Minibinder variants against a Bacteroidota superfamily II helicase

A tryptophan stood out at the target site, on a helix that also carried phenylalanines, methionines and aspartates. The target was a superfamily II DNA or RNA helicase from Bacteroidota, or possibly one domain of it, and the binder was a 73-residue miniprotein.

Target sequence: MSDFSDWEVIDTYSTRQAVEDGFLVRVDQKISKEAGIKYPVYLTRAVWDKYVELPKDFGGVQDLDGRLWDVLFMFMFAARSCDSSTLMYKLNVVLADKGDWEPNEEVDPDLDHNRTIRLVTLKSVIQAQDFDDPSPAIFIMKPSED

Starting binder sequence: MKEKIGEVPKDIYFDDGEIFRTSMDVYLDDNGNYYALPDEKITYYGLPKEKRLKIKKEMLEFFKKLLKELLKQ

Predicted structure:
Amino acid sequence: MSDFSDWEVIDTYSTRQAVEDGFLVRVDQKISKEAGIKYPVYLTRAVWDKYVELPKDFGGVQDLDGRLWDVLFMFMFAARSCDSSTLMYKLNVVLADKGDWEPNEEVDPDLDHNRTIRLVTLKSVIQAQDFDDPSPAIFIMKPSED
Amino acid sequence: MKEKIGEVPKDIYFDDGEIFRTSMDVYLDDNGNYYALPDEKITYYGLPKEKRLKIKKEMLEFFKKLLKELLKQ
Repeated sequence: MSDFSDWEVIDTYSTRQAVEDGFLVRVDQKISKEAGIKYPVYLTRAVWDKYVELPKDFGGVQDLDGRLWDVLFMFMFAARSCDSSTLMYKLNVVLADKGDWEPNEEVDPDLDHNRTIRLVTLKSVIQAQDFDDPSPAIFIMKPSED
Repeated sequence: MKEKIGEVPKDIYFDDGEIFRTSMDVYLDDNGNYYALPDEKITYYGLPKEKRLKIKKEMLEFFKKLLKELLKQ
């Protein structure tokens, strides 16, 4: 029985806790700076696992840092055109599986008919890095995520 | 509201002979501000560091030149 309303009601979930639990991935500053971003960047686990993590047998022409860089670089250009704390942007991602479609993904058959290229829409939010750290950070997630 | 007013192609040549073909989409908003974004159909697809650094350099230079030319009008 866990109906302890006094400790369950007051539960505050920090950025640090989310990273420790694996719901967020903190981006290595070397890669984010390479993409032109000066603020800390966090990706949700969902974004990392599908669009950054290198699929099996994808070696040779891609690496994980390059896929991560693509997510960050396209954000950087989108952010230059928008002054909102929340923005949507798109990038193409090559995915290994041809059947694992999600609502934020589109297919353009004219780009590469021999490969599974998906145009992926992502959401970014600029906000305080954590409860005790008001400095800005960037959080990148799927449009359906909070 | 911003409206797409053009697309300007850009080719990037790598030392190994590969050509990366992309473009910059140009927008004009209701306030008369110009924006330029890489074509969302371009494919960077996790390229090695040397290639992605070249892309970044050339796209940023292209972006600056494009905005400079647009402001002359």

All structures and binding outcomes here were computed, and none was measured. Each variant was made from the template, meaning the best design up to that point, and was compared with it. Mutations always refer to the binder. The first template was the starting design, which had no reliably predicted position on the target.

Basically, R52L with I55L pushed predicted binding downward. Both positions lay in the binder's helix, where one mutation removed a positive charge and the other reshaped a hydrophobic side chain. Neither the template nor the variant docked convincingly, so contacts could not explain the decline.

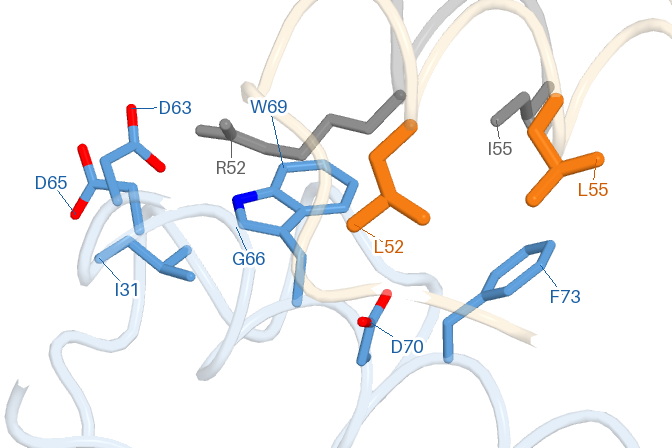
Binder mutations R52L and I55L near target D63, W69 and F73, with old side chains gray, new ones orange and target residues blue. Dashes in these pictures mark polar contacts in a single prediction; a bond that most other predictions lack is treated as absent in the text.

K41F with G46K was a loss for predicted binding. In a binder loop, an aromatic ring replaced a lysine and a lysine replaced a flexible glycine. The binder's placement remained uncertain, leaving no contacts to interpret, and neither mutation was kept.

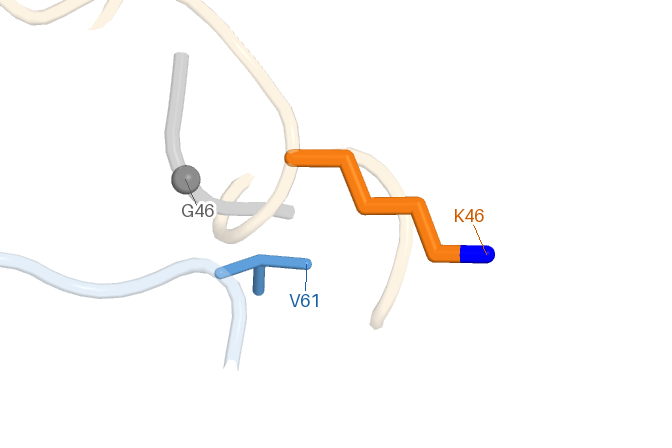
Binder mutation G46K near target V61, with the old binder laid onto the new pose.

For K2A with R52V, the affinity prediction was a decline from the template. The pair replaced positive side chains in the binder's first strand and helix with small nonpolar ones. Again no dependable complex emerged to suggest a cause, and the starting design remained the template.

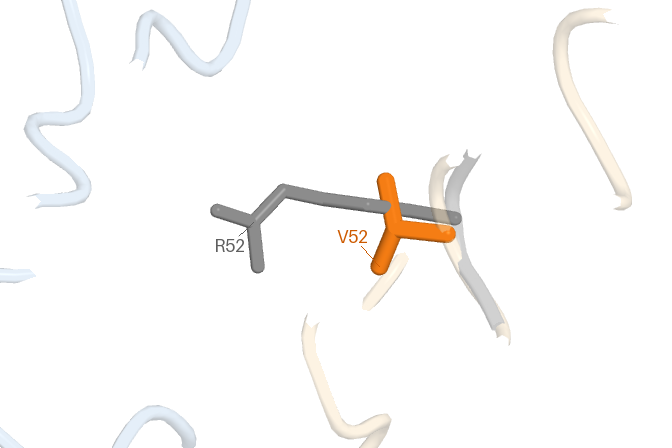
Binder mutation R52V, with the old binder laid onto the new pose and no target residue close enough to draw.

The read on Y45N was a large gain in predicted affinity. With tyrosine at this loop position the binder had lacked a settled placement, and with asparagine it took a well-defined one. Binder N45 hydrogen-bonded to target Q62 and D70, lay against those residues and G66, and also bonded to D70 through its backbone. A short, neutral amide can both donate and accept hydrogen bonds, and it probably fitted this polar spot better than a bulky ring. This variant became the template.

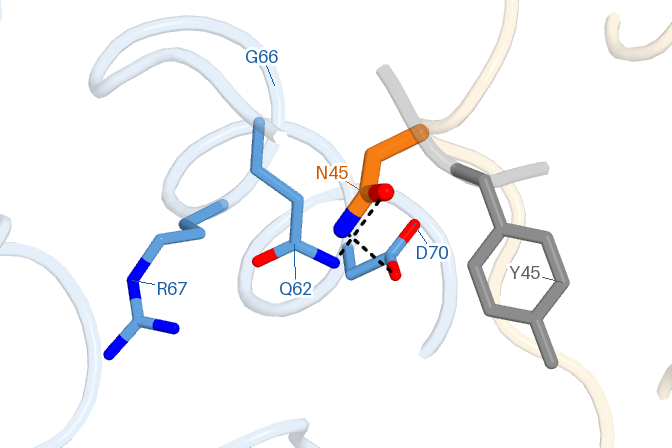
Binder mutation Y45N among target Q62, G66, R67 and D70, with the old binder laid onto the new pose.

P38M with K56Y pushed modelled binding sharply downward. In the template, P38 in the binder's third strand rested against target F73, M74 and F77. Binder K56, in the helix, lay along target E34, A35, W69, F73 and M76 and hydrogen-bonded to the E34 backbone. Lysine offers a nonpolar stem with a polar tip, which a rigid tyrosine may have matched poorly. The variant had no dependable placement, but either mutation could have been responsible.

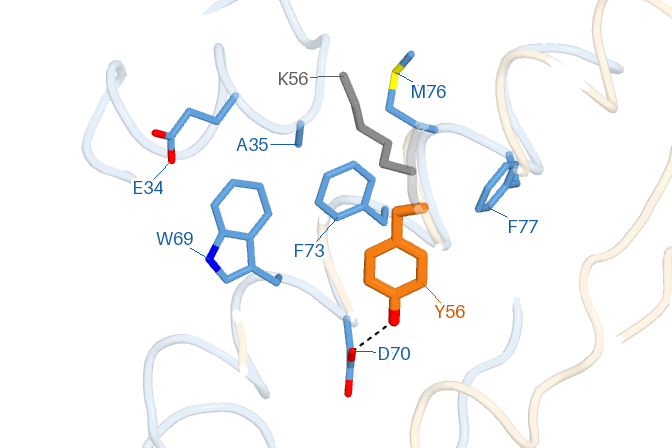
Binder mutation K56Y beside target E34, A35, W69, F73 and M76.

R52N with L67V was a large loss for predicted binding. Binder R52 had formed a salt bridge with target D63 and leaned on W69, while binder L67, farther along the helix, only grazed target S81. The variant no longer docked clearly. Losing arginine's reach and charge seemed the likelier cause, although the two mutations were not separated.

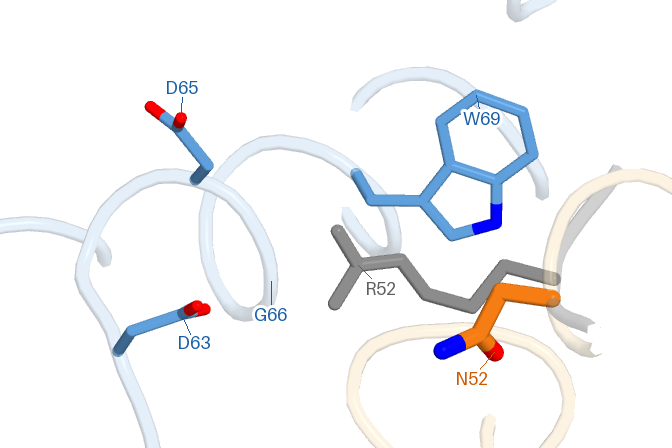
Binder mutation R52N near target D63, D65 and W69, with the variant laid onto the template's pose.

The affinity prediction for E40P was a decline from the template. Binder E40, in the loop, had touched target M74 and K90. Proline touched K90 and L119 and kept the backbone-to-backbone hydrogen bond with target N92. Elsewhere, binder M24 reached target F77, binder K41 reached target L119, and the backbone of binder A36 bonded to target S81, while binder T43 lost contact with target N92. These mixed changes did not explain the decline, and E40 was retained.

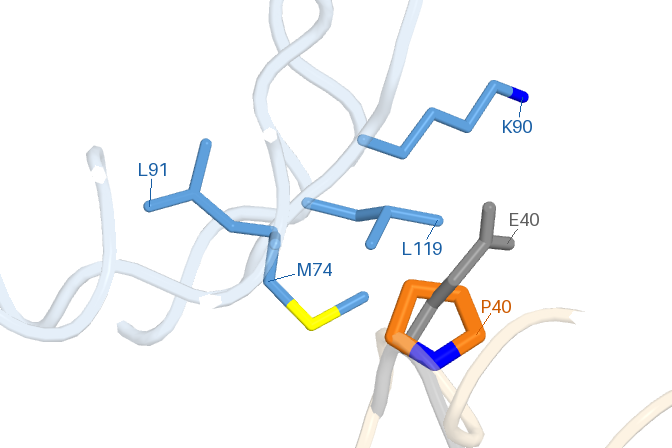
Binder mutation E40P beside target M74, K90, L91 and L119.

The read on N45Q with R52Y was a large loss in expected affinity. The template's hydrogen bonds from N45 to target Q62 and D70, and its salt bridge from R52 to target D63, gave way to an uncertain complex. Glutamine may have carried the amide too far out, and tyrosine could not supply arginine's charge, but their separate effects were unknown.

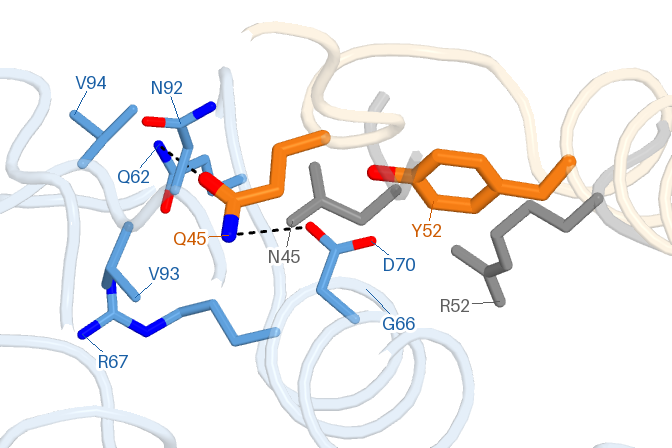
Binder mutations N45Q and R52Y with target Q62, G66, D70 and N92.

Basically, N45D pushed predicted binding far downward. Aspartate is nearly the same size as asparagine, yet the arrangement around target Q62, G66 and D70 was no longer reliably predicted. Its carboxylate lacks the amide's hydrogen-bond donor and would probably repel target D70. A suitable size alone appeared insufficient here.

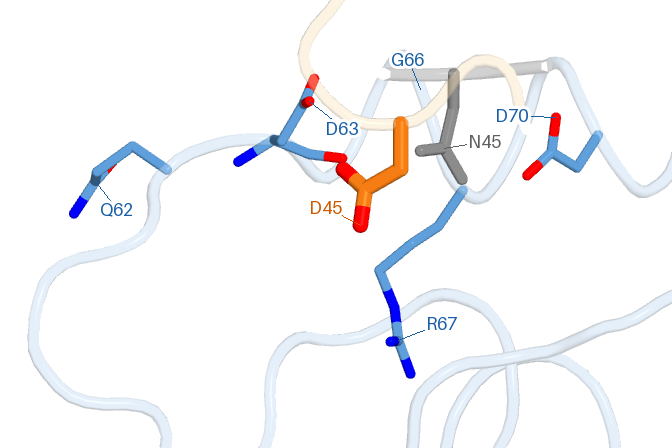
Binder mutation N45D among target Q62, D63, G66, R67 and D70.

T43Y with R52L was a heavy loss for computed binding. Binder T43 had rested against target N92 from the loop, and binder R52 had engaged target D63 and W69. The variant could not be placed with confidence. Tyrosine may have crowded the loop, leucine's inability to form a salt bridge may have mattered, or both.

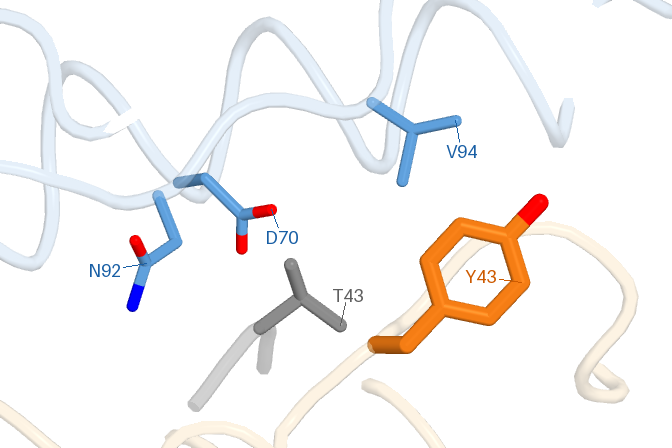
Binder mutation T43Y near target D70, N92 and V94.

For K49N, the affinity prediction was a steep decline from the template. Binder K49, in the helix, had formed a salt bridge with target E34 despite lying near the like charge of target K30. With the shorter, neutral asparagine, docking became uncertain. This single mutation suggested that the attraction to E34 outweighed any repulsion from K30.

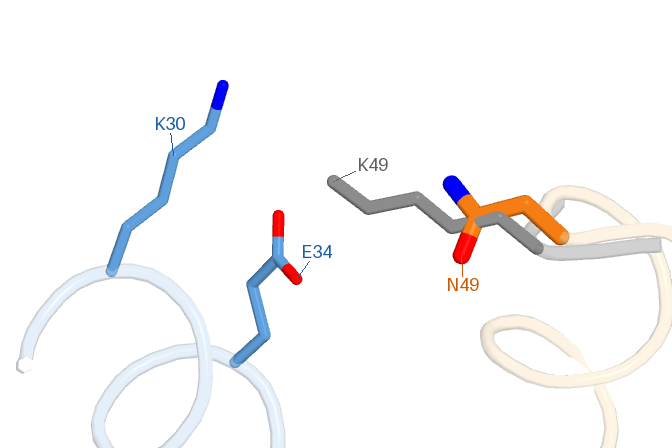
Binder mutation K49N near target K30 and E34, with the variant laid onto the template's pose.

The read on N45E was a large drop in predicted affinity. Where asparagine had bonded to target Q62 and D70, glutamate brought extra length and a negative charge, and no trustworthy complex resulted. Together with the tyrosine, aspartate and glutamine designs, this pointed to a preference for a compact, neutral hydrogen-bond donor. The template still carried only Y45N.

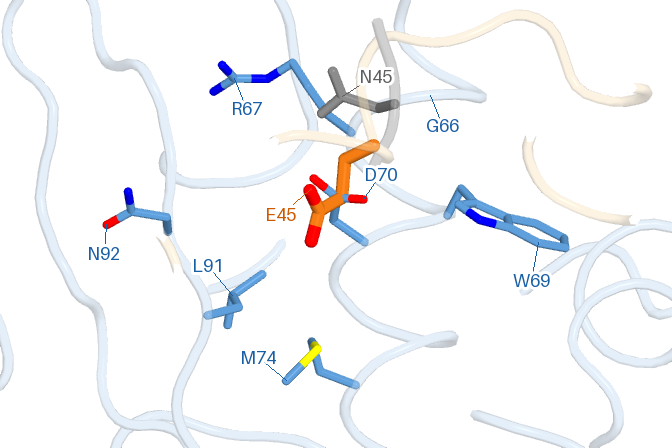
Binder mutation N45E with target G66, R67, W69 and D70, with the variant laid onto the template's pose.

K2R with Y44H pushed predicted binding upward. Binder Y44, in the loop, had lain against target F73 and M74 and bonded to D70 through its backbone. Histidine kept that bond, added a side-chain hydrogen bond to D70, and sat against W69 and F73. In the binder's first strand, K2 had made no steady contact, and R2 only brushed target S81.

The rest of the loop also adjusted. Binder T43 gained a hydrogen bond to target D70, binder I42 met target F73, and binder E40 traded target M74 for L119. Target N92 lost its contact with binder T43 and its bond to the backbone of binder K41. Histidine's mix of ring packing and hydrogen bonding was a plausible reason for the gain, but neither mutation was tried alone. Both were carried into the template.

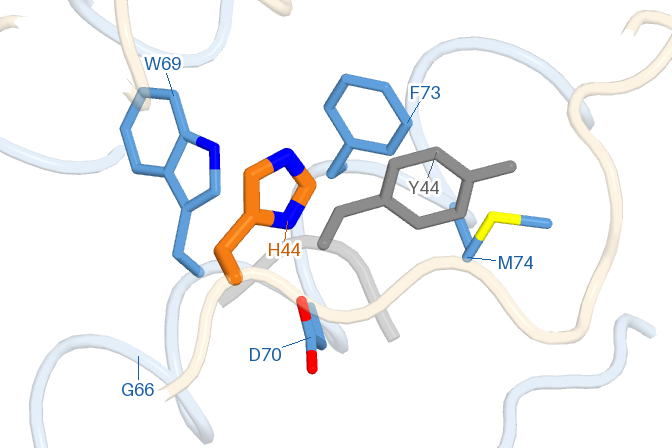
Binder mutation Y44H beside target W69, D70, F73 and M74.

P38T with I55M was a large loss for modelled binding. Binder P38 had covered target F73, M74 and F77, while binder I55 met F73 from the helix. The variant had no well-defined placement. Threonine's hydroxyl may have suited this nonpolar patch poorly, or the longer, more flexible methionine may have disturbed the fit.

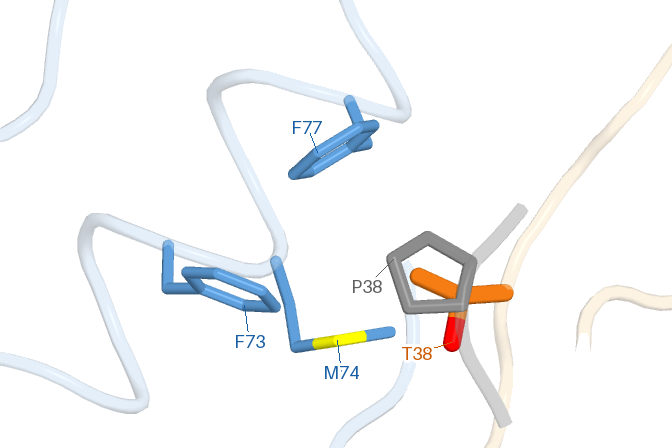
Binder mutation P38T against target F73, M74 and F77, with the variant laid onto the template's pose.

The affinity prediction for P38W with M59L was a sharp decline from the template. Binder P38 and the helix residue M59 had both pressed on target F73 and F77, and the variant's docking was unreliable. Both replacements were hydrophobic, so shape probably mattered too. Every variant that replaced P38 fared badly, although each carried a second mutation.

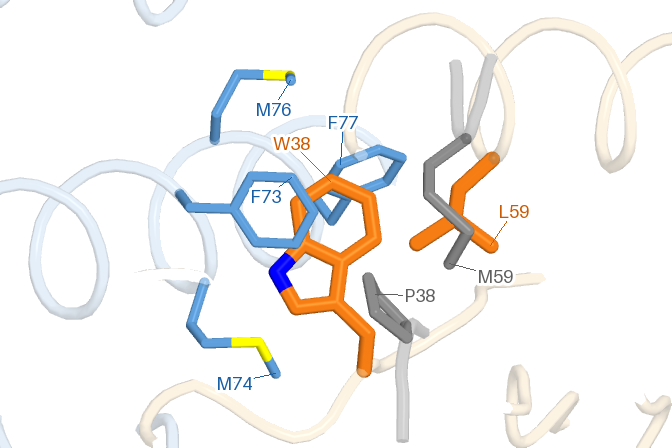
Binder mutations P38W and M59L near target F73, M74, M76 and F77, with the variant laid onto the template's pose.

The read on H44Y with R52E was a large loss in predicted affinity. Binder H44 had bonded to target D70 and touched W69 and F73, while binder R52 in this template rested on W69. The variant lacked a credible placement. Tyrosine at position 44 had allowed docking earlier, so suspicion fell more on the new negative charge near target D63 and D65, though that mutation was not isolated.

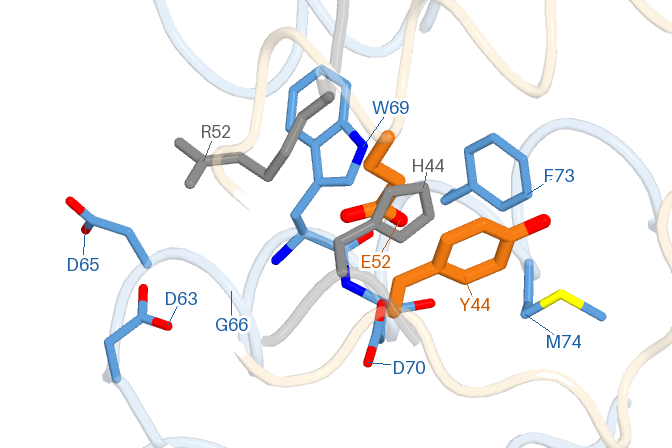
Binder mutations H44Y and R52E near target D63, D65, W69, D70 and F73, with the variant laid onto the template's pose.

The best design overall carried K2R, Y44H and Y45N. It ranked far above the start in predicted binding and had a confidently modelled interface.

Final binder sequence: MREKIGEVPKDIYFDDGEIFRTSMDVYLDDNGNYYALPDEKITHNGLPKEKRLKIKKEMLEFFKKLLKELLKQ

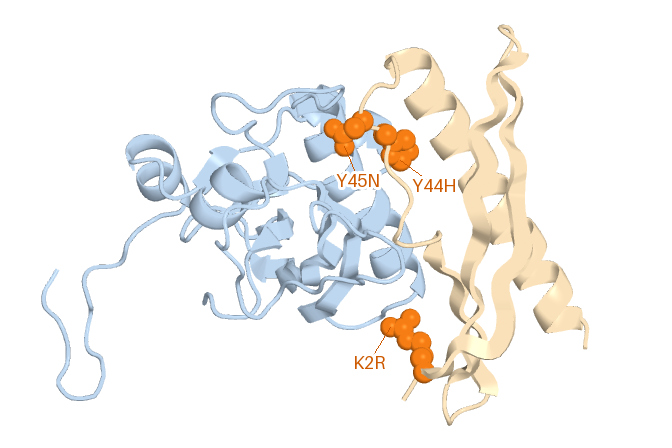
The whole final complex, with the target pale blue, the binder pale orange and the side chains that differ from the start as orange spheres.

The predictions favored a binder that met target Q62 and D70 with a polar loop and covered W69, F73 and F77 with closely fitting side chains. The clearest preference was for asparagine at binder position 45, accompanied in the best design by H44 and T43, which also bonded to target D70. Binder L37, P38, I42, L53, I55, M59, L60 and F63 supplied the nonpolar cover, though none was tested alone. Long, positive side chains were favored in the binder's helix, with K49 paired to target E34 and, on less direct evidence, R52 and K56 lying against target W69. The predictions disfavored an acid or a bulky ring at position 45, asparagine at 49, proline at 40, and every combination tried that replaced P38 or R52.